Student: How does an antibody grip a helical surface rich in leucine and valine, with charged side chains at its edges? The target is the small subunit of exodeoxyribonuclease 7 from Desulfovibrionaceae.

Target: MTQATPRDTFEARATRLKEVVAALEKPDVPLEEAVALYKEGLTLARDCRQRLEQARHEVELLTREGQPEAAQ

Starting Fv, numbered sequentially along each chain: VH: QVQLVQSGAEVKKPGASVKVSCKASGYTFIRDVINWVRQATGQGLEWMGGMVPVVQMAGYAQKFQGRVTMTTNTAISTAYMELSSLRSEDTAVYYCVRAKIDFFIPFAGYLHGPWGQGTLVTVSS VL: QSVLTQPPSASGTPGQRVTISCSGSSSNIGRYDVSWYQQLPGTAPKLLIYSNNKRPSGVPDRFSGSKSGTSASLAIGGLQSEDEADYYCAAADGSDTDAGVFGGGTRLTVL

In silico complex, binder last:
């Protein structure tokens, strides 16, 4: 049984962010939908940034070396 | 097809304010990210800030924080940049430009265009 | 006072390859993608390269970009007289709340 890891949920959020961007770039998106998509995008990006910063900080504390560069 | 057409040149005295308009043609304005970039004569490009009309959010370079306001009137597909407390070093051509949507840098995605034609603002006594 | 450092000028003859450098820091190029803009005399800039090395439609493949560490480079192969322009690099900068920053620009002369 595989438990979801921070990276698994991060990839799901990153995939959804790509979908949100693509949806917003389509012509003729209704205003209400565009507002909702934009708010979703900002929320997802904030959550992804927070998780990346936590993971980077924890690796730096454990290794004393530079941590792997965050994917962005 | 999308065009950005800016208001005409302005001459201002030090201490005044200027408001430059940028009218988008077509349906896509509400979903654009609009950036403002200026260029003094013979100088390089300088990012001032960005505005997201669909959510009415703006972000500014720290250099301009407190002097610049970026707004929109979505009913007429028009963005505005107002710069106050003008000084001679604010003499520049001011451009509006569409920026790529990027939620990790929501006001400063790359400037894929189109660009407006530019608005010369001259600040002199 | 540019955040990203570019040489102020570059030159080449038709057919040659020219490289324009862009030096930044860990808060900008080290963290964020680089874009490049071409500004022909008397005109607004236009996008030349995005995402470090990608060309938008309509930009010839003789324009290429690369990034290594905190530096980026624009290469122009098969130099043509119409390439005479100013070239700017750009990136976001985390030290200024992810604001955009530009290089000081490089004036390319085609001899």
């Amino acid at each position: 049984m595989t438990q979801a890891t921070p990276r698994d949920t991060f990839e799901a959020r990153a995939t959804r962010l790509k979908e949100v961007v693509a949806a917003l770039e389509k012509p003729d998106v209704p205003l209400e939908e565009a507002v909702a998509l934009y708010k979703e995008g900002l929320t997802l990006a904030r959550d992804c940034r927070q998780r990346l910063e936590q993971a980077r900080h924890e690796v730096e504390l454990l290794t004393r070396e530079g941590q792997p560069e965050a994917a962005q | 097809q999308v065009q950005l057409v800016q208001s005409g040149a302005e001459v201002k005295k030090p201490g005044a304010s200027v408001k430059v308009s940028c009218k988008a043609s077509g349906y896509t304005f509400i979903r654009d990210v609009i950036n403002w970039v200026r260029q003094a004569t013979g100088q390089g490009l300088e990012w001032m800030g960005g505005m997201v009309p669909v959510v009415q959010m703006a972000g500014y370079a720290q250099k301009f924080q407190g002097r610049v306001t970026m707004t929109t009137n979505t009913a007429i597909s028009t963005a505005y940049m107002e710069l106050s407390s003008l000084r001679s070093e604010d003499t520049a051509v001011y451009y509006c430009v569409r920026a790529k949507i990027d939620f990790f840098i929501p006001f400063a995605g790359y400037l894929h265009g189109p660009w407006g034609q530019g608005t010369l603002v001259t600040v002199s006594s | 006072q540019s955040v990203l450092t570019q040489p102020p000028s570059a030159s080449g003859t038709p057919g040659q390859r020219v490289t324009i450098s862009c030096s930044g820091s860990s808060s900008n190029i080290g963290r964020y993608d680089v874009s490049w803009y071409q500004q022909l005399p008397g005109t607004a800039p236009k996008l030349l390269i995005y995402s470090n090395n990608k060309r938008p439609s309509g930009v010839p493949d003789r324009f290429s970009g690369s990034k290594s560490g905190t530096s980026a480079s624009l290469a122009i192969g098969g130099l043509q007289s119409e390439d005479e322009a100013d070239y700017y690099c750009a990136a976001a900068d985390g030290s200024d709340t992810d604001a955009g920053v530009f290089g000081g620009g490089t004036r390319l002369t085609v001899l």

Tutor: It has to cover nonpolar surface while accommodating those charges. Initially, heavy-chain Phe103 and Phe104 in CDR-H3 lie against the helices, CDR-H2 meets target Tyr38, and heavy-chain Lys100 and light-chain Asp98 pair with target Glu25 and Arg49, respectively. All structures and binding effects here are computed estimates, not measurements.

Student: Is heavy-chain P106I a gain-of-affinity substitution?

Tutor: No, predicted affinity falls. Both side chains touch target Leu42, so contacts do not explain it. Proline may help shape CDR-H3. The starting design remains the template, the best so far.

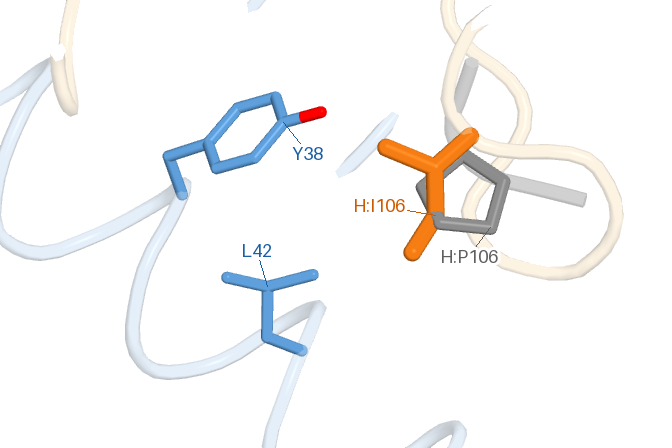
Heavy-chain P106I near target Tyr38 and Leu42, with the old side chain gray, the new orange and the target blue. In every panel, a dashed line is a polar contact in that particular model; the text goes by what most predictions agree on, which may be fewer bonds.

Student: Does heavy-chain R31G enhance binding?

Tutor: Yes, it enhances predicted binding and becomes the template. In CDR-H1, arginine lies against target Val29 and Ala34 and hydrogen-bonds to the Val29 backbone. Glycine only grazes Leu24, but heavy-chain Ile101 now reaches target Val21. Removing bulk may let neighbouring residues settle.

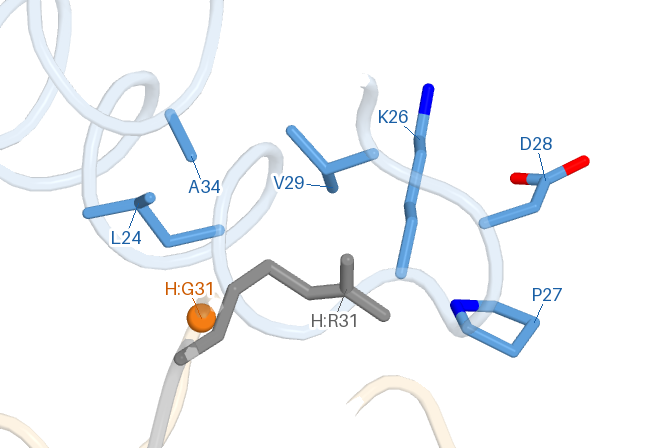
Heavy-chain R31G near target Leu24, Val29 and Ala34.

Student: Does heavy-chain G31L+F104V make the antibody stick better?

Tutor: No, predicted binding is much worse, with no reliable pose. The candidate adds bulk at position 31 and removes the ring lying against target Leu17, Ala45 and Cys48. Either could be responsible.

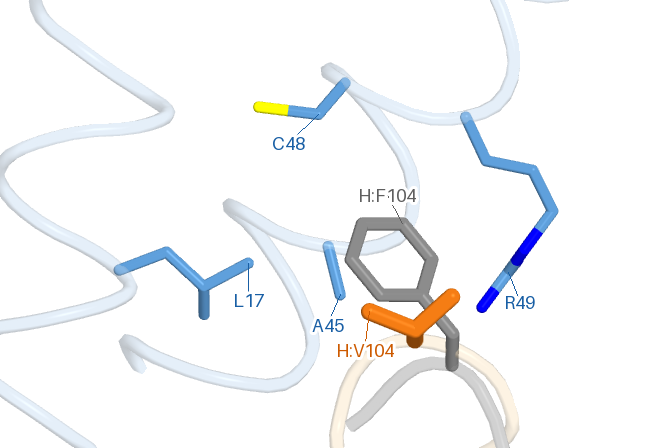
Heavy-chain F104V near target Leu17, Ala45, Cys48 and Arg49.

Student: How does heavy-chain V52M+K100R affect recognition?

Tutor: Predicted recognition suffers greatly, and the antibody's placement becomes uncertain. In the template, Val52 touches target Tyr38 and Lys100 pairs with Glu25. Both replacements keep the general chemistry but reach farther, so fit may be the problem.

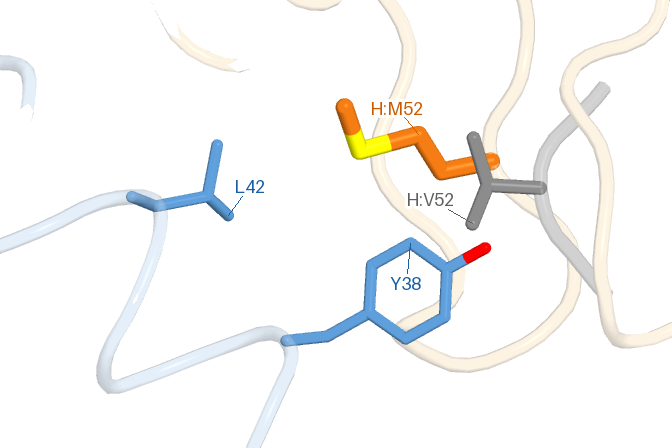
Heavy-chain V52M near target Tyr38 and Leu42.

Student: Does heavy-chain D32Y+V54L raise affinity?

Tutor: Yes, modelled affinity improves, and both substitutions enter the template. Asp32 has no steady contact, whereas tyrosine rests against target Glu25 and removes a negative charge. Leu54 covers target Ala34, Val35 and Tyr38, as valine does. The gain comes despite losing the Lys100 salt bridge and the contacts of heavy-chain Ile30 with target Leu31 and Ile101 with Val21.

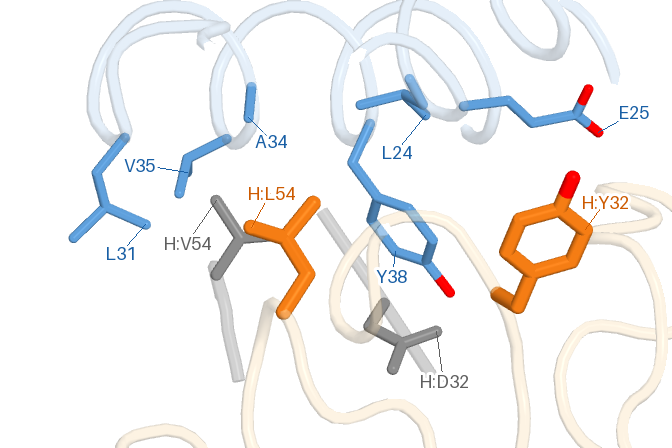
Heavy-chain D32Y+V54L near target Glu25, Ala34, Val35 and Tyr38.

Student: Is binding enhanced by heavy-chain Y32D+V55I?

Tutor: No, computed binding drops sharply. Position 32 loses its hold on target Glu25, while Ile55 touches Tyr38 like the valine it replaces. The Lys100 salt bridge returns and Phe103 reaches target Leu24, without compensating. Losing tyrosine is a plausible cause, though isoleucine may contribute.

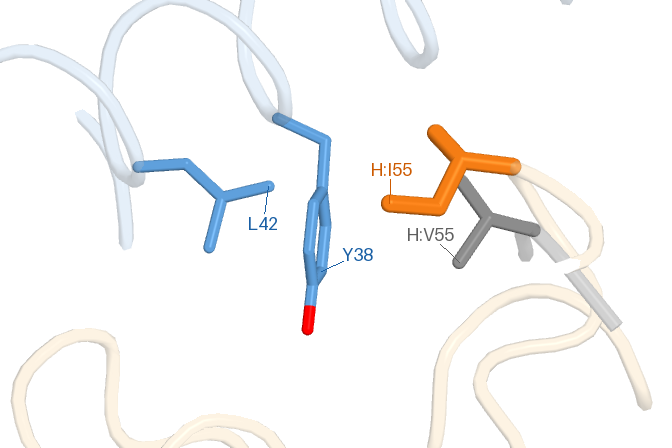
Heavy-chain V55I near target Tyr38 and Leu42.

Student: Would heavy-chain F103M give a better grip?

Tutor: No, the predicted grip is far worse, and no dependable pose emerges. Phenylalanine nestles among target Leu17, Val20, Val21, Tyr38, Gly41 and Leu42. Methionine is also nonpolar, but its flexible chain probably cannot fill that space like a flat ring.

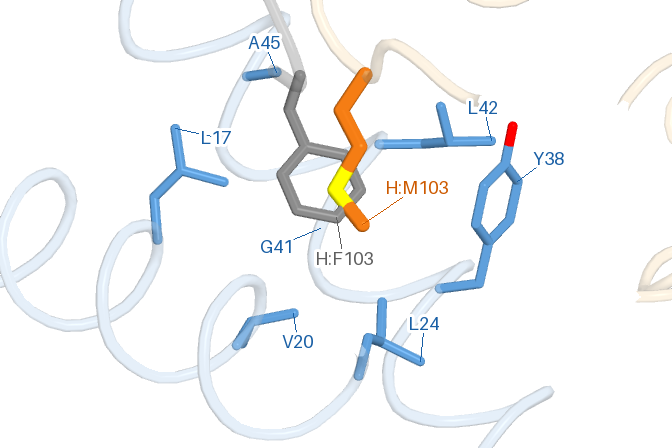
Heavy-chain F103M near target Leu17, Val20, Tyr38 and Leu42.

Student: What does heavy-chain Y32G+F103W do to recognition?

Tutor: Modelled recognition suffers badly, leaving the pose unresolved. Tryptophan may be too large for the phenylalanine's pocket, but glycine also removes the ring beside target Glu25, so the effects cannot be separated.

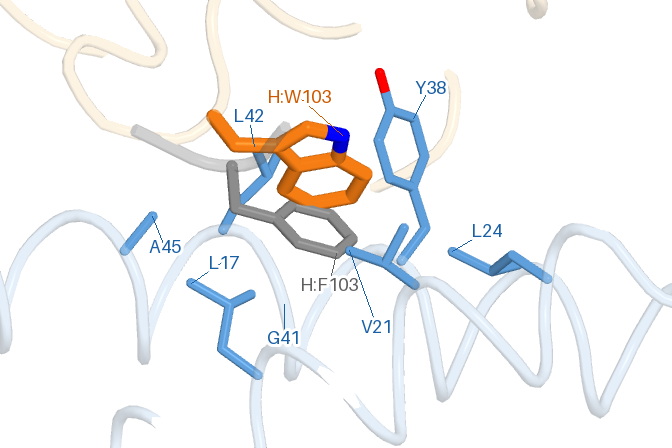
Heavy-chain F103W near target Leu17, Val21, Tyr38 and Leu42.

Student: Is there an affinity gain from heavy-chain G31I?

Tutor: No, expected affinity falls. Glycine only brushes target Leu24 and Glu25. Isoleucine presses against Glu25, but heavy-chain Tyr32 loses its contact there. Together with the arginine result, this suggests position 31 does best leaving room for its neighbours.

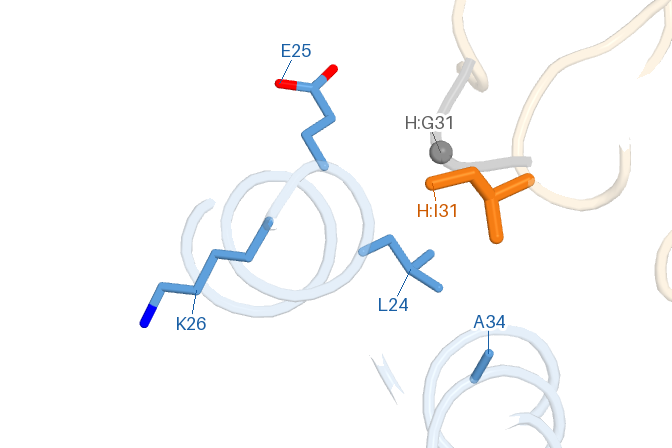
Heavy-chain G31I near target Leu24, Glu25 and Lys26.

Student: Does the heavy-chain T28S+F103M variant enhance binding?

Tutor: No, predicted binding is greatly reduced, with no trustworthy pose. In the template, Thr28 of CDR-H1 hydrogen-bonds to the backbone of target Glu25 and touches Lys26. F103M alone already causes a large loss, so we learn little about serine.

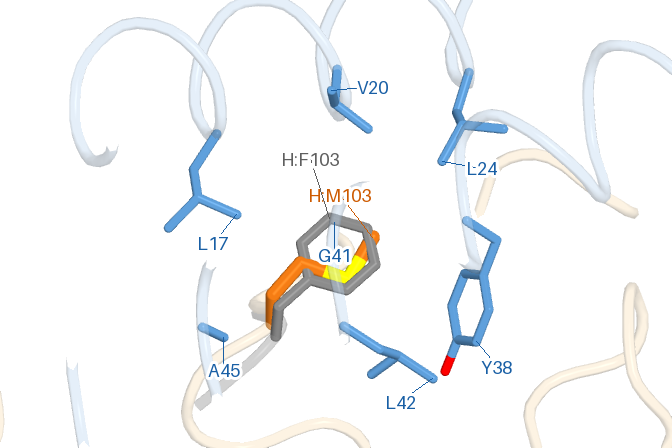
Heavy-chain F103M near target Leu17, Val20, Tyr38 and Leu42.

Student: Does the antibody stick better with heavy-chain Y32I + light-chain S95F?

Tutor: No, it is predicted to bind much worse. Isoleucine drops tyrosine's contact with target Glu25, and light-chain position 95 in CDR-L3 makes no steady contact either way. Heavy-chain Ile101 also leaves target Tyr38. Other contacts return, including the Lys100 salt bridge, without making up the loss.

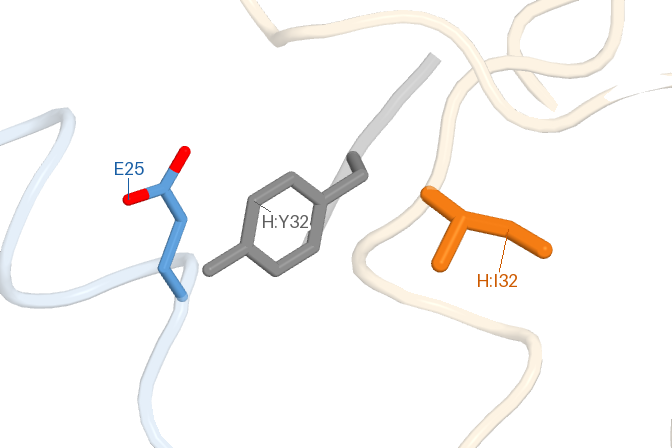
Heavy-chain Y32I near target Glu25.

Student: How is recognition affected by heavy-chain V55L + light-chain Y32L?

Tutor: It suffers in the prediction. Leu55 keeps the contact with target Tyr38, while light-chain position 32 in CDR-L1 loses a glancing touch on Arg49. Heavy-chain Ile101 regains target Val21. These small shifts offer no clear explanation.

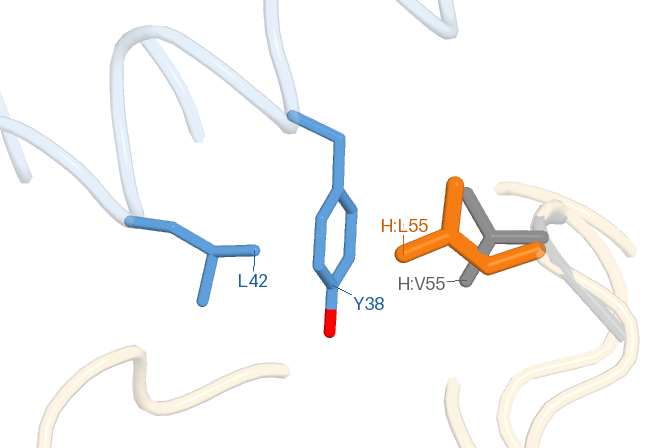
Heavy-chain V55L near target Tyr38 and Leu42.

Student: Is heavy-chain Y32N a gain-of-affinity substitution?

Tutor: No, computed affinity decreases. Asparagine merely skims target Leu24 and Glu25. Heavy-chain Lys100 regains its salt bridge, and Ile101 trades target Tyr38 for Val21. This single substitution shows that tyrosine matters, probably for its broad ring, since asparagine is also uncharged.

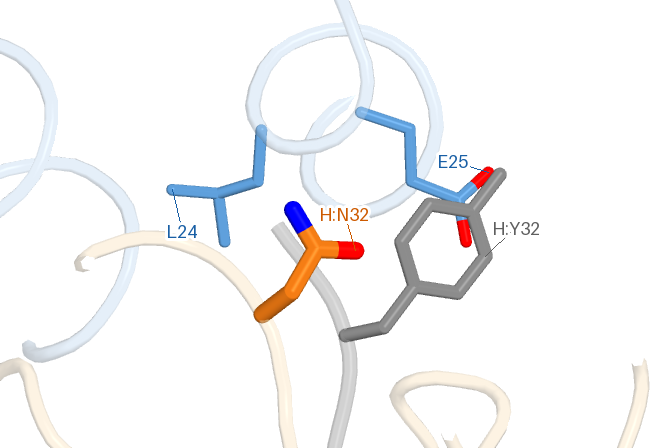
Heavy-chain Y32N near target Leu24 and Glu25.

Student: Does heavy-chain F103T + light-chain R31D enhance binding?

Tutor: No, modelled binding falls steeply and the pose is uncertain. Aspartate should relieve the repulsion between light-chain Arg31 and target Arg56, but small, polar threonine seems poorly suited to the nonpolar pocket. Neither effect is isolated.

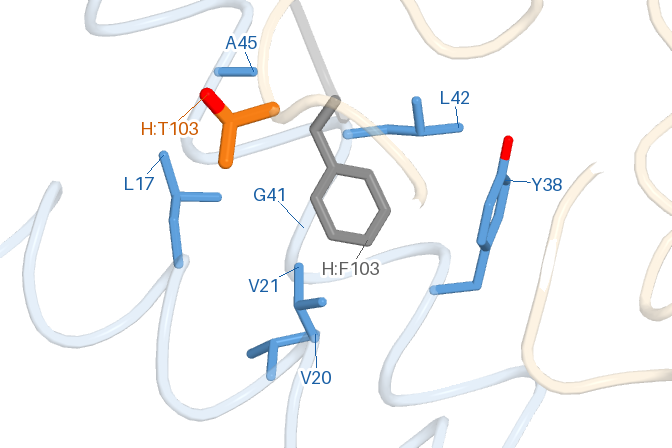
Heavy-chain F103T, overlaid on the template's pose, near target Leu17, Val21, Tyr38 and Leu42.

Student: Does heavy-chain H112E + light-chain T97N improve the grip?

Tutor: Yes, predicted binding improves, making this the template. Neither original residue contacts the target steadily, nor does Asn97, and Glu112 in CDR-H3 brings a like charge near target Glu25. However, heavy-chain Lys100 pairs with Glu25 again, and light-chain Arg31 no longer sits near target Arg56. The benefit may be indirect, and neither substitution can be credited alone.

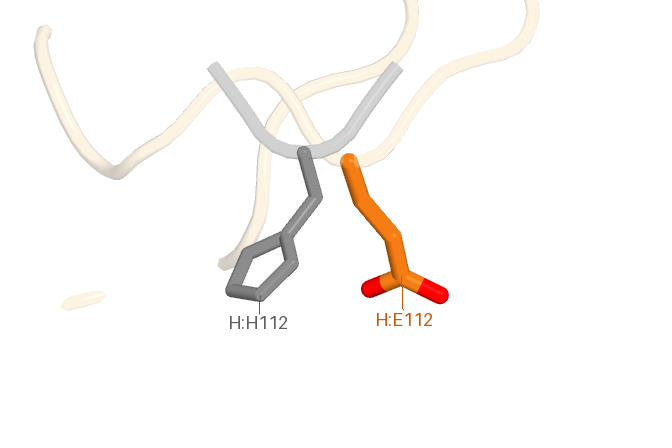
Heavy-chain H112E, with no target residue close enough to be drawn.

Student: What is the effect of heavy-chain T28L+F103L on recognition?

Tutor: Predicted recognition suffers severely, with no credible pose. Leucine at 28 lacks the hydroxyl of threonine, which hydrogen-bonds to the backbone of target Glu25 and Lys26. Leucine at 103 removes the pocket-filling ring. Both could matter.

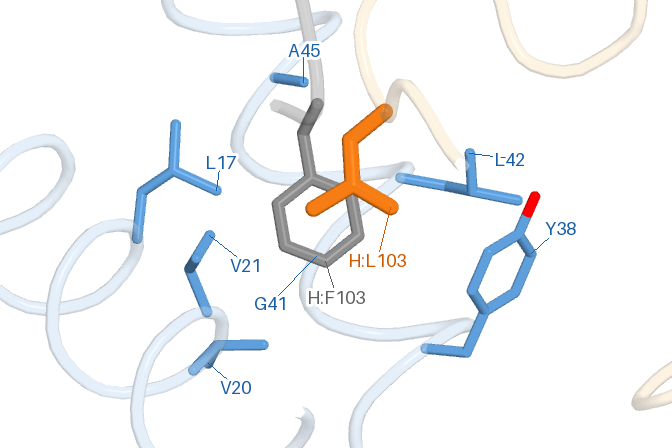
Heavy-chain F103L near target Leu17, Val21, Tyr38 and Leu42.

Student: Which design is best overall?

Tutor: The one carrying heavy-chain R31G+D32Y+V54L+H112E and light-chain T97N. It is predicted to bind far better than the start, with a confidently modelled interface.

Its sequence: VH: QVQLVQSGAEVKKPGASVKVSCKASGYTFIGYVINWVRQATGQGLEWMGGMVPLVQMAGYAQKFQGRVTMTTNTAISTAYMELSSLRSEDTAVYYCVRAKIDFFIPFAGYLEGPWGQGTLVTVSS VL: QSVLTQPPSASGTPGQRVTISCSGSSSNIGRYDVSWYQQLPGTAPKLLIYSNNKRPSGVPDRFSGSKSGTSASLAIGGLQSEDEADYYCAAADGSDNDAGVFGGGTRLTVL

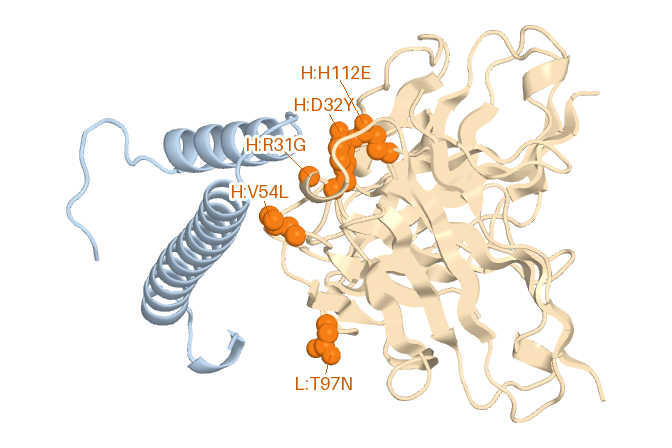
The final complex, with the target pale blue, the antibody pale orange and side chains that differ from the start as orange spheres.

Student: So what does this target want from a binder?

Tutor: The predictions favor phenylalanine at heavy-chain 103, between target Leu17, Val21, Tyr38 and Leu42, and tyrosine at heavy-chain 32 against Glu25, with glycine beside it at 31.

The supporting positions are less directly tested. On the heavy chain, Phe104 covers target Leu17, Ala45 and Cys48, aliphatic Val52, Leu54, Val55 and Ile101 surround Tyr38, and Thr28 hydrogen-bonds to the target backbone. At the edges, heavy-chain Lys100 and light-chain Asp98 complement target Glu25 and Arg49.

The predictions argue against bulk at heavy-chain 31, replacing the rings at heavy-chain 32 and 103, exchanging Pro106 for isoleucine, and giving up close packing to recover a salt bridge.